# Tuning a minibinder against a Clostridium helix-turn-helix protein

The target is an HTH cro/C1-type domain-containing protein from Clostridium, possibly just one domain of it.

Target sequence: MNDLECSEFCKIIKCMKKTLWLWEFDRIIPHPNSIKKICDNFNVKLEYFDYYYKWYFSDYEKAFLKWKNKNNFSYEECALILNTYASTLSSFVHKKYKPSYEFYMKLKENGIIQN

The starting design is a 71-residue minibinder: MGRMRIALKKIEIASKVAKALGSSKPQVSDSQIEFAEELAEKGIEEATKEIDNMSPEEVKRRYEEFKRRNQ

Predicted starting complex, target first:
Amino acid sequence: MNDLECSEFCKIIKCMKKTLWLWEFDRIIPHPNSIKKICDNFNVKLEYFDYYYKWYFSDYEKAFLKWKNKNNFSYEECALILNTYASTLSSFVHKKYKPSYEFYMKLKENGIIQN
Amino acid sequence: MGRMRIALKKIEIASKVAKALGSSKPQVSDSQIEFAEELAEKGIEEATKEIDNMSPEEVKRRYEEFKRRNQ
């Protein structure tokens, strides 16, 4: 048995043991809903795993909007700085879909999100 | 090695500490997590073996010592 076959964690998140293996090898970033289930069960803060998870369940667009407004940037200027598309930023702000870890890292690396 | 595996193992150790202190629930305190982190400084496998081999009384004694050091 590998270290990721802890039956308690599998039961909590109702996942296959293979999923925990993928987490172990950093092949995938665990979905925030799975981390939340674990944290709720053990009464552990989301940021114990990574600040991304705390941010994901917050009003996550606020830090970006604050940074954009402080610097008086257009969406196009933000997209250039973040190496992304203005449409992606608009979708993010309007919560068209949930932000990925990769997008979080763009914000963090540019000083928009603090730990 | 994967930081996620390390985090999960530390939570497991903290849960074993809580059980040794008399808890019937999986929930752990911040101070129990910190104690698990201290135990794991030598490595996760060593920490797991250590806690598994301690009596509940020894766990309690060492946890209370930990809390006093870190007040």

The site is a mostly helical patch of the target, with aromatic and aliphatic residues (F9, W23, I38, F42, V44, Y48, F49) alongside charged ones (E5, E24, K45, D50). The binder meets it with helix 1, helix 2 and nearby loops.

All structures and binding effects here come from prediction, not from lab experiments. Each round mutates the baseline, meaning the best design so far. Mutated positions always belong to the binder, and the partners they touch belong to the target.

## Round 1: R3K/I6L/L8M/E12Q

All these positions are in helix 1. R3 forms a salt bridge with target D50, I6 has no steady partner, L8 sits against F9, I38 and F49, and E12 only grazes C6 and F9.

Versus the starting design, this variant is probably the stronger binder, and it becomes the baseline. K3 keeps the salt bridge, L6 stays out of the interface, and M8 holds F9 and F49 but loses I38. Q12 now lies against target E5 and F9 and hydrogen-bonds to the E5 backbone. Removing a negative charge beside that glutamate plausibly helps, though no mutation is tested alone.

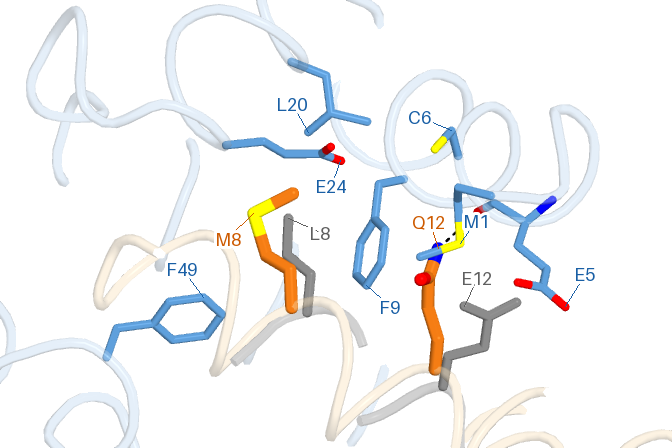
L8M and E12Q near target E5, F9 and F49, with old side chains gray, new ones orange and target residues blue. The close-ups each come from a single predicted structure, whose polar contacts are dashed; the text goes by what most predictions agree on, which may be fewer bonds.

## Round 2: K10D/Q27T/T48S

The binder's K10 rests on target Y48, its loop residue Q27 on F42 and N43, and its T48, in helix 3, brushes E5.

The predicted outcome is a heavily destabilized complex, with no reliable pose. Aspartate lacks lysine's long aliphatic stem for covering a ring, and threonine has less reach than glutamine, so either could be responsible.

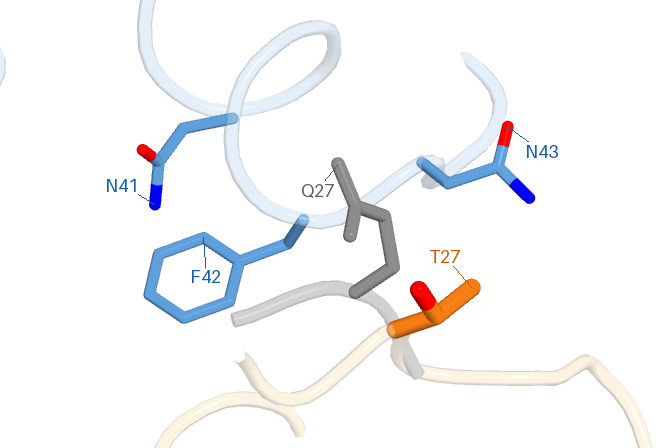
Q27T overlaid on the baseline pose, with target N41, F42 and N43.

## Round 3: G2W/M8A/I33V

G2 is only marginally in touch with target E24 and D26. M8 contacts F9 and F49, and I33, in helix 2, contacts Y48.

Applied to the baseline, these mutations are predicted to disfavor binding. W2 merely skims D26, V33 keeps Y48, and A8 retains F9 but loses F49. Alanine probably leaves hydrophobic space unfilled, and new contacts from the binder's M4 and R5 apparently don't compensate.

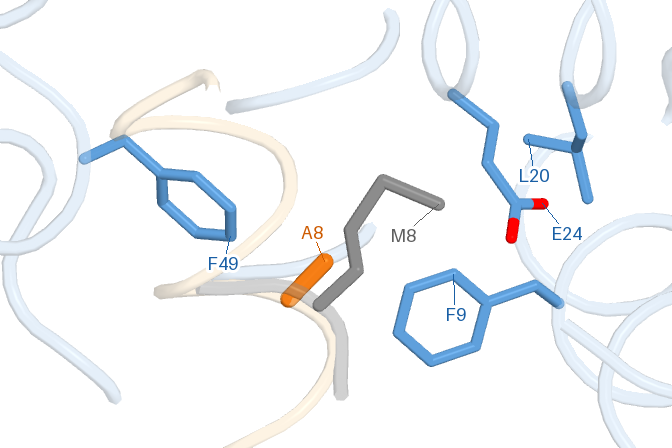
M8A with target F9, L20, E24 and F49.

## Round 4: A7G/P26R/I33E/E37Q

A7 nestles against target Y48 and F49, and P26 touches N41. I33 and E37 both lean on Y48, with E37 also hydrogen-bonding to it.

This variant is probably a far weaker binder than the baseline, and the model cannot place it confidently. Three of the mutations alter the surroundings of Y48, removing a methyl group, making a hydrophobic contact charged and changing a hydrogen-bond partner. Glycine may also loosen helix 1.

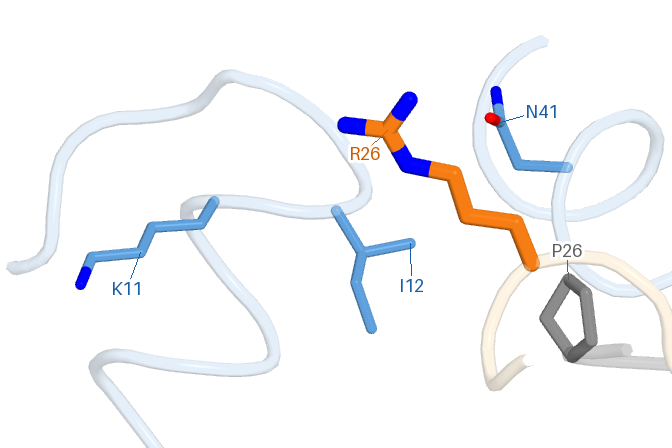
P26R with target K11, I12 and N41.

## Round 5: R5H/A7F/I11T/V28I

R5 lies along target E24, and A7 against Y48 and F49. I11 reaches into the cluster of F42, V44, Y48 and F49, while V28 makes a backbone hydrogen bond with F42.

The computed outcome is severe destabilization, leaving no trustworthy binding mode. Phenylalanine likely overfills the space at position 7, and threonine brings a hydroxyl into a greasy pocket.

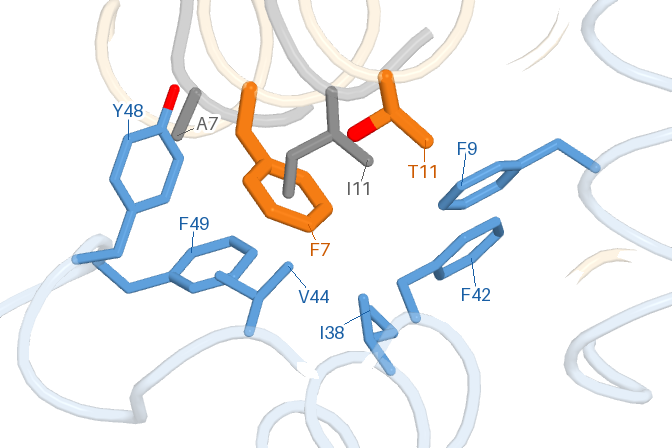
I11T and A7F among target F42, V44, Y48 and F49.

## Round 6: R5E/K9R/P26Q/I33T

R5 touches target E24, K9 touches M1, P26 touches N41 and I33 touches Y48.

On the baseline, this set is expected to disfavor binding strongly, and no convincing complex emerges. Glutamate at position 5 may repel target E24, while threonine at 33 offers the tyrosine less nonpolar surface.

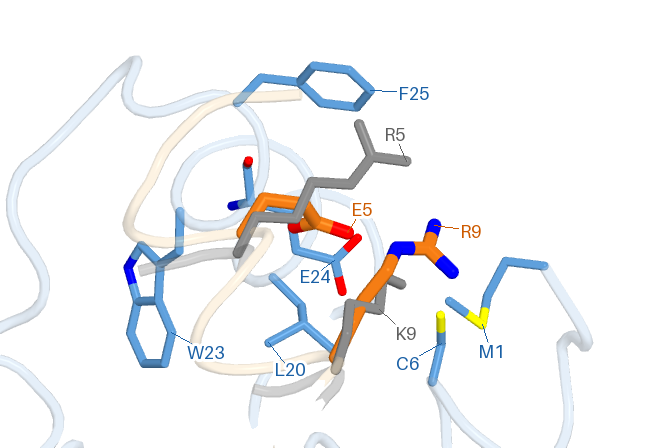
R5E and K9R overlaid on the baseline pose, near target M1, W23 and E24.

## Round 7: R5L/Q12K/P26A

R5 contacts target E24 and P26 contacts N41. Q12 sits on E5 and F9, with its hydrogen bond to the E5 backbone.

Versus the baseline, this is probably an equally good binder, so the baseline stays. L5 touches M1 as well as E24, K12 trades the glutamine's contacts for a salt bridge with target E8, and A26 switches to F42. The binder's M8 also regains I38. Gains and losses may cancel, but position 5 seems not to need a positive charge.

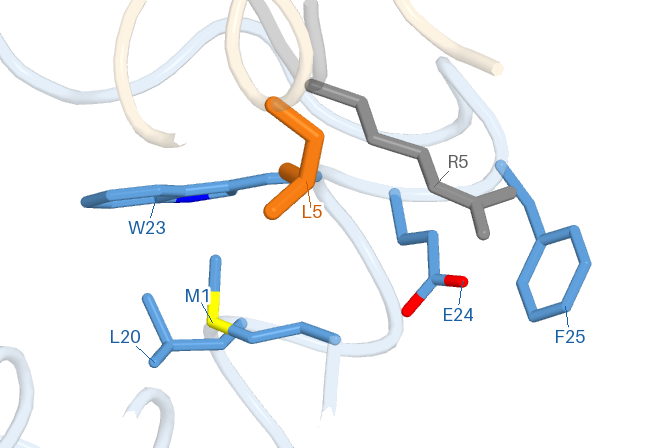
R5L with target M1, W23 and E24.

## Round 8: R5Q/K9G/Q12N

In the baseline, R5 meets target E24, K9 meets M1, and Q12 meets E5 and F9.

The modelled outcome is an essentially unchanged stability, and the mutations are not kept. Q5 spans M1 and E24, G9 has no lasting contact, and N12 hydrogen-bonds to E5 but no longer reaches F9. These positions seem to accept a range of side chains, perhaps because they flank the hydrophobic center.

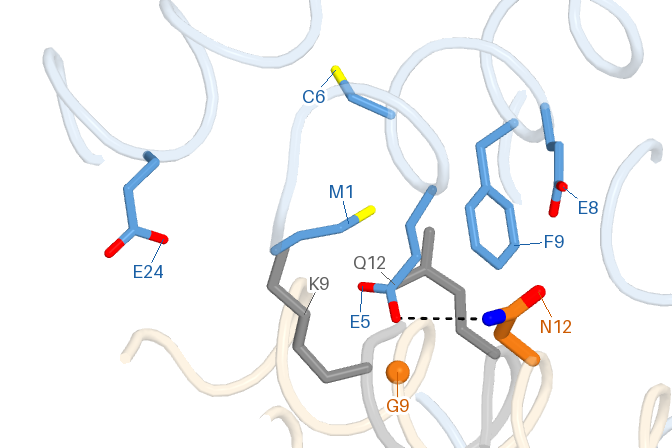
Q12N and K9G near target M1, E5, E8 and F9.

## Round 9: M4Y/A7Q/K9T/I11Y

M4 sits among target P30, F49 and Y53, and K9 beside M1. A7 and I11 share Y48 and F49, with I11 extending to F42 and V44.

Together, these mutations are predicted to disfavor binding heavily, and the pose becomes uncertain. Positions 4, 7 and 11 line one face of helix 1, so enlarging them all probably keeps it from seating.

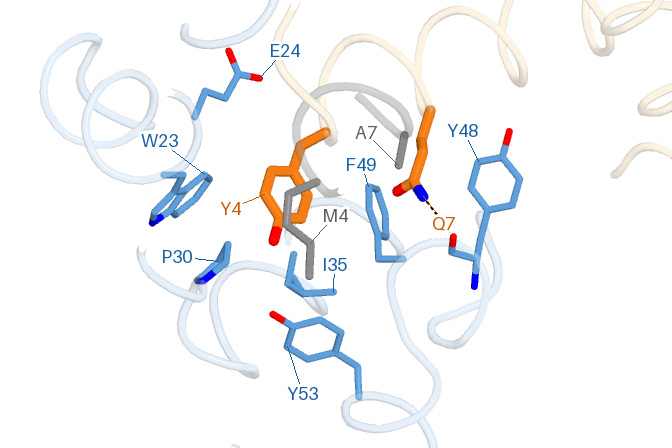
M4Y and A7Q with target P30, Y48, F49 and Y53.

## Round 10: A7L/M8Q/Q27N/D52E

A7 contacts target Y48 and F49, M8 contacts F9 and F49, and Q27 contacts F42 and N43. D52, in helix 3, has no regular partner.

The variant is probably much weaker than the baseline, with no dependable placement. Leucine may be too large for position 7, and glutamine at 8 puts a polar amide among aromatic rings.

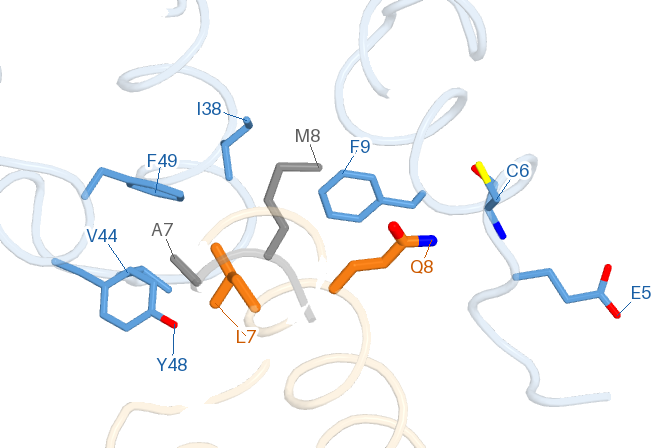
M8Q and A7L with target F9, I38, Y48 and F49.

## Round 11: R5K/A7F/Q12P/K19A

R5 touches target E24, A7 touches Y48 and F49, and Q12 touches E5 and F9. K19 makes no steady contact.

The predicted outcome is again major destabilization without a credible pose. A7F is shared with round 5, which fits crowding at that position. However, proline at 12 could disrupt helix 1 by itself.

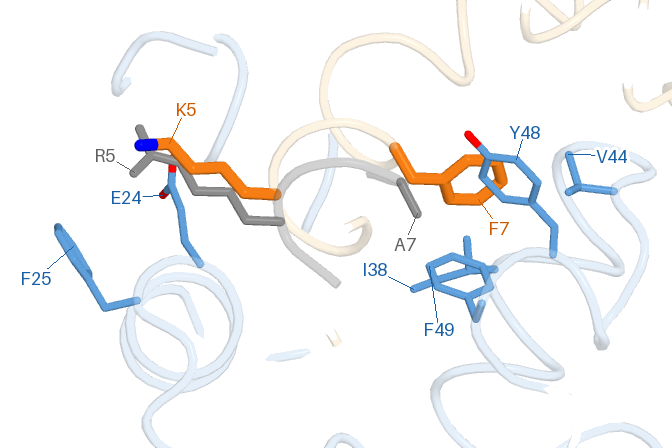
A7F and R5K with target E24, Y48 and F49.

## Round 12: M8L/Q27R/I33F

M8, which this round returns to the original leucine, lies against target F9 and F49. Q27 lies against F42 and N43, and I33 against Y48.

Applied to the baseline, the trio is computed to disfavor binding by a wide margin. L8 keeps its partners, but R27 loses F42. F33 still touches Y48, yet the binder's E37 no longer hydrogen-bonds to it, possibly because the larger ring displaces the tyrosine. Q12 and P26 also change partners, suggesting a wider adjustment.

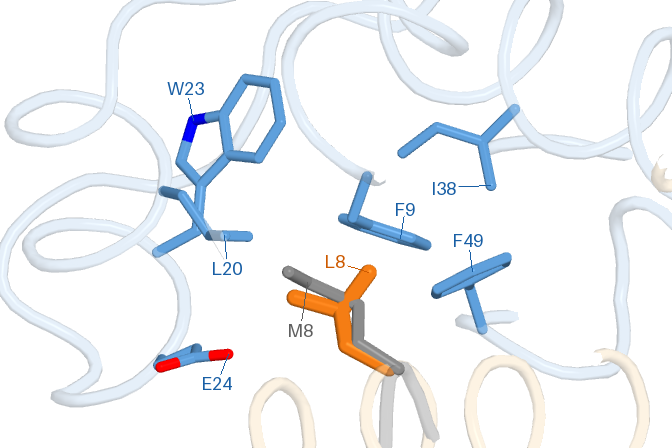
M8L with target F9, W23, I38 and F49.

## Round 13: I11T/K19R/I33F/D52E

I11 contacts target F42, V44, Y48 and F49, and I33 contacts Y48. Neither K19 nor D52 engages the target steadily.

This is probably a far weaker binder than the baseline. R19 and E52 remain uninvolved and F33 stays on Y48, but T11 keeps only F42. The binder's M4 loses F49 and its A7 loses Y48, as though helix 1 has lost an anchor. The hydrogen bond from E37 to Y48 disappears again, as it did with I33F in round 12.

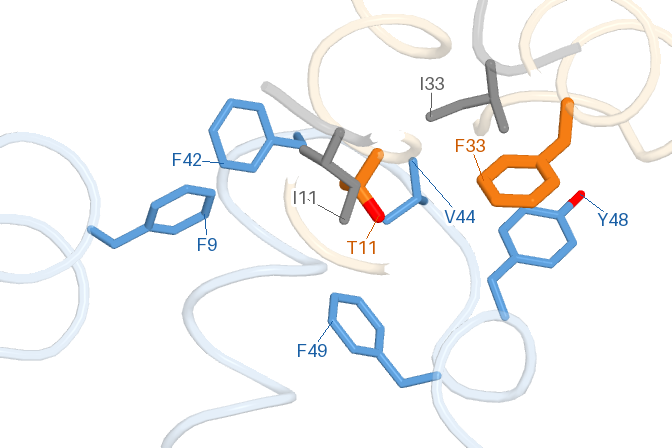
I11T and I33F with target F42, V44, Y48 and F49.

## Round 14: M4I/M8I/Q12N/Q27L

M4 touches target P30, F49 and Y53, and M8 touches F9 and F49. Q12 pairs with E5 and F9, and Q27 with F42 and N43.

The expected outcome is a much less stable complex. I4 loses Y53, N12 makes no hydrogen bond and L27 loses N43, although I8 adds W23. Branched isoleucine may fit less well than flexible methionine, but these modest contact changes don't fully explain the drop.

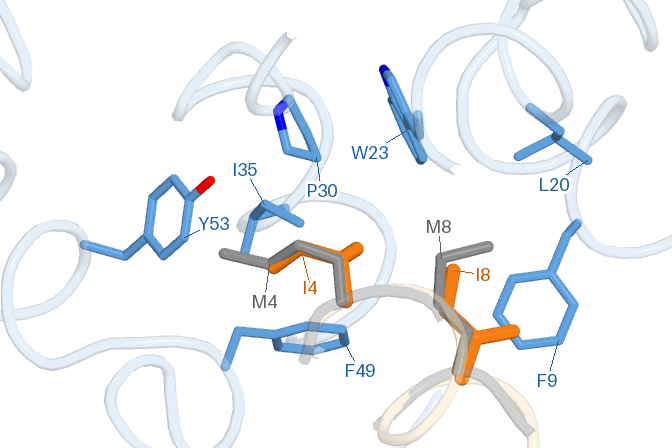
M8I and M4I with target F9, W23, P30, F49 and Y53.

## Round 15: K9L/I11K/Q12K/P26A

K9 meets target M1, Q12 meets E5 and F9, and P26 meets N41. I11 occupies the hydrophobic cluster around F42 and F49.

This combination is predicted to disfavor binding sharply, and it yields no well-defined pose. Q12K and P26A were tolerated in round 7, so suspicion falls mainly on I11K, which would bury a charge. K9L can't be excluded.

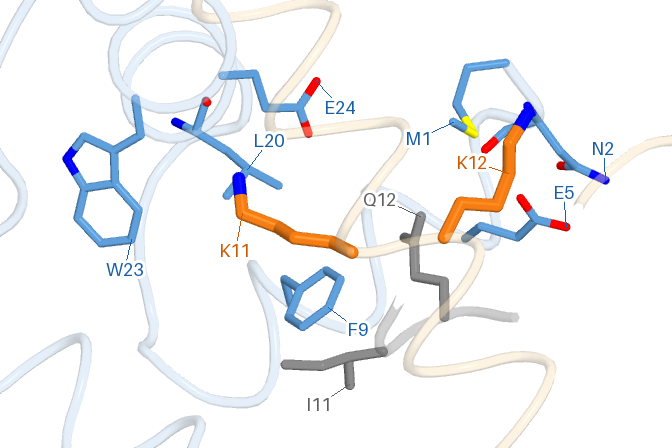
I11K and Q12K overlaid on the baseline pose, with target E5, F9 and W23.

## Round 16: M4Y/M8V/P26Q/E37F

M4 rests on target P30, F49 and Y53, M8 on F9 and F49, and P26 on N41. E37 hydrogen-bonds to Y48.

Versus the baseline, the variant is probably far weaker, and its position on the target is unresolved. Tyrosine at 4 may be too bulky and valine at 8 too short, while phenylalanine at 37 cannot make that hydrogen bond.

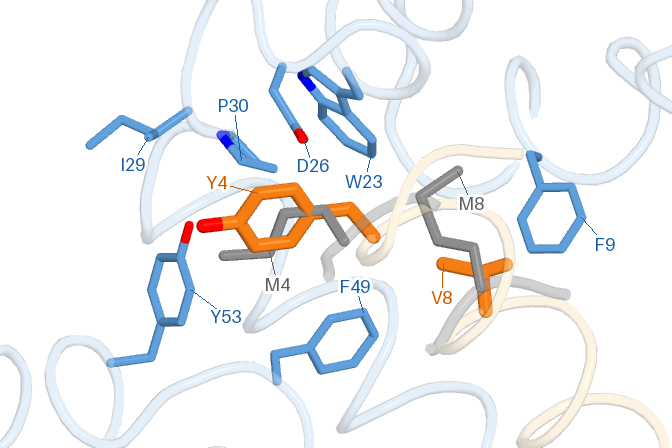
M4Y and M8V with target F9, P30, F49 and Y53.

## Round 17: M4H/R5I/P26A

M4 sits against target P30, F49 and Y53, R5 against E24, and P26 against N41.

The predicted outcome is a more stable complex, and this variant becomes the baseline. H4 keeps methionine's partners, adds I29 and hydrogen-bonds to Y53. I5 covers M1, W23 and E24, A26 moves to F42, and the binder's M8 regains I38.

Histidine's compact ring can both pack and hydrogen-bond, which may suit a spot bordered by a tyrosine. Round 7 also had A26 and an aliphatic residue at 5 without a net gain, so H4 is an appealing explanation, but it is not isolated.

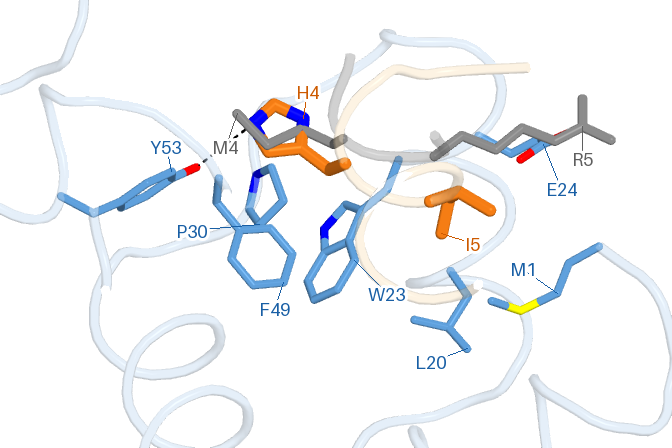
M4H and R5I with target W23, E24, P30, F49 and Y53.

## Round 18: G2L/Q27S/V28E/E37Y

In the new baseline, G2 and V28 make backbone hydrogen bonds with target E24 and F42, respectively. Q27 touches F42 and N43, and E37 hydrogen-bonds to Y48.

These mutations are predicted to disfavor binding greatly, with no pose the model trusts. Backbone bonds need no particular side chain, but they do need the right loop shape, which replacing G2 or V28 could disturb. Tyrosine at 37 may also crowd target Y48.

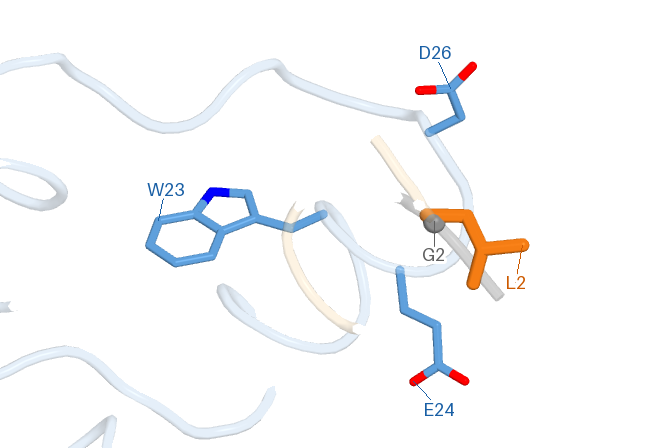
G2L with target W23, E24 and D26.

## Round 19: K9E/Q12Y/K16Y/A26M

K9 touches target M1, and A26 touches F42. Q12 lies on E5 and F9 and now hydrogen-bonds to E8, while K16 has no steady partner.

This variant is probably much weaker than the baseline, and its pose shifts. E9 forms a salt bridge with target K17, Y12 moves to I13, M26 spreads over I12, N41 and F42, and Y16 stays free. The binder's M8 loses F9 and W23, and its I5 also loses W23. The new contacts seem to be a poor exchange for that aromatic packing.

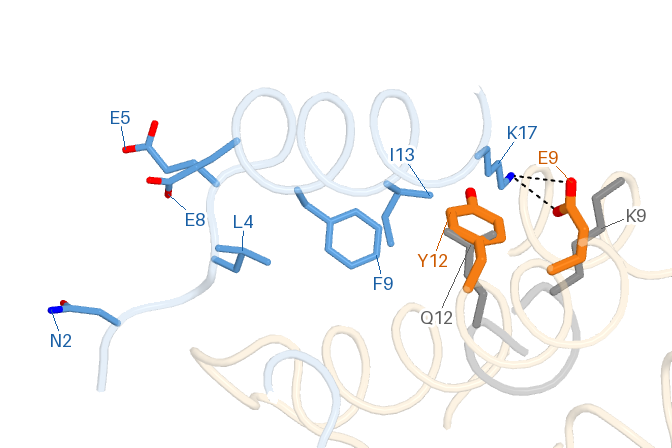
Q12Y and K9E with target E5, E8, F9, I13 and K17.

## What this target wants

The best design is the round 17 variant, carrying R3K/M4H/R5I/I6L/L8M/E12Q/P26A. It has a confidently modelled interface and is predicted to bind far better than the start.

Final sequence: MGKHILAMKKIQIASKVAKALGSSKAQVSDSQIEFAEELAEKGIEEATKEIDNMSPEEVKRRYEEFKRRNQ

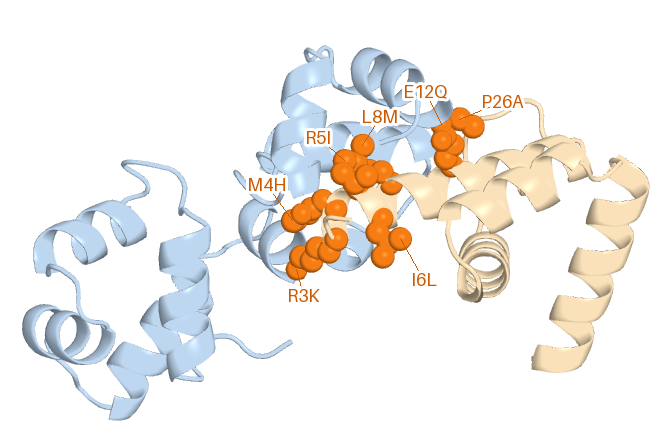
The whole final complex, with the target pale blue, the binder pale orange and side chains that differ from the start as orange spheres.

Because mutations always came in groups, these preferences are inferences. The predictions favor a closely fitted helix 1 around target F49. That means histidine at binder position 4 to reach Y53, a small alanine at 7, a long hydrophobic side chain such as methionine at 8, and isoleucine at 11 in the F42, V44, Y48 and F49 cluster.

Around that core, they favor keeping binder I33 and E37 on target Y48, and Q27 and the V28 backbone on F42. The final model also retains salt bridges from binder K3 to target D50 and from binder D30 to target K45. Positions 5, 9, 12 and 26 are more forgiving, with isoleucine, lysine, glutamine and alanine in the best design.

The predictions argue against extra bulk at 7, tyrosine at 4, short or polar side chains at 8, polar or charged ones at 11, and phenylalanine at 33. Acidic residues facing target E5 or E24 also look worth avoiding.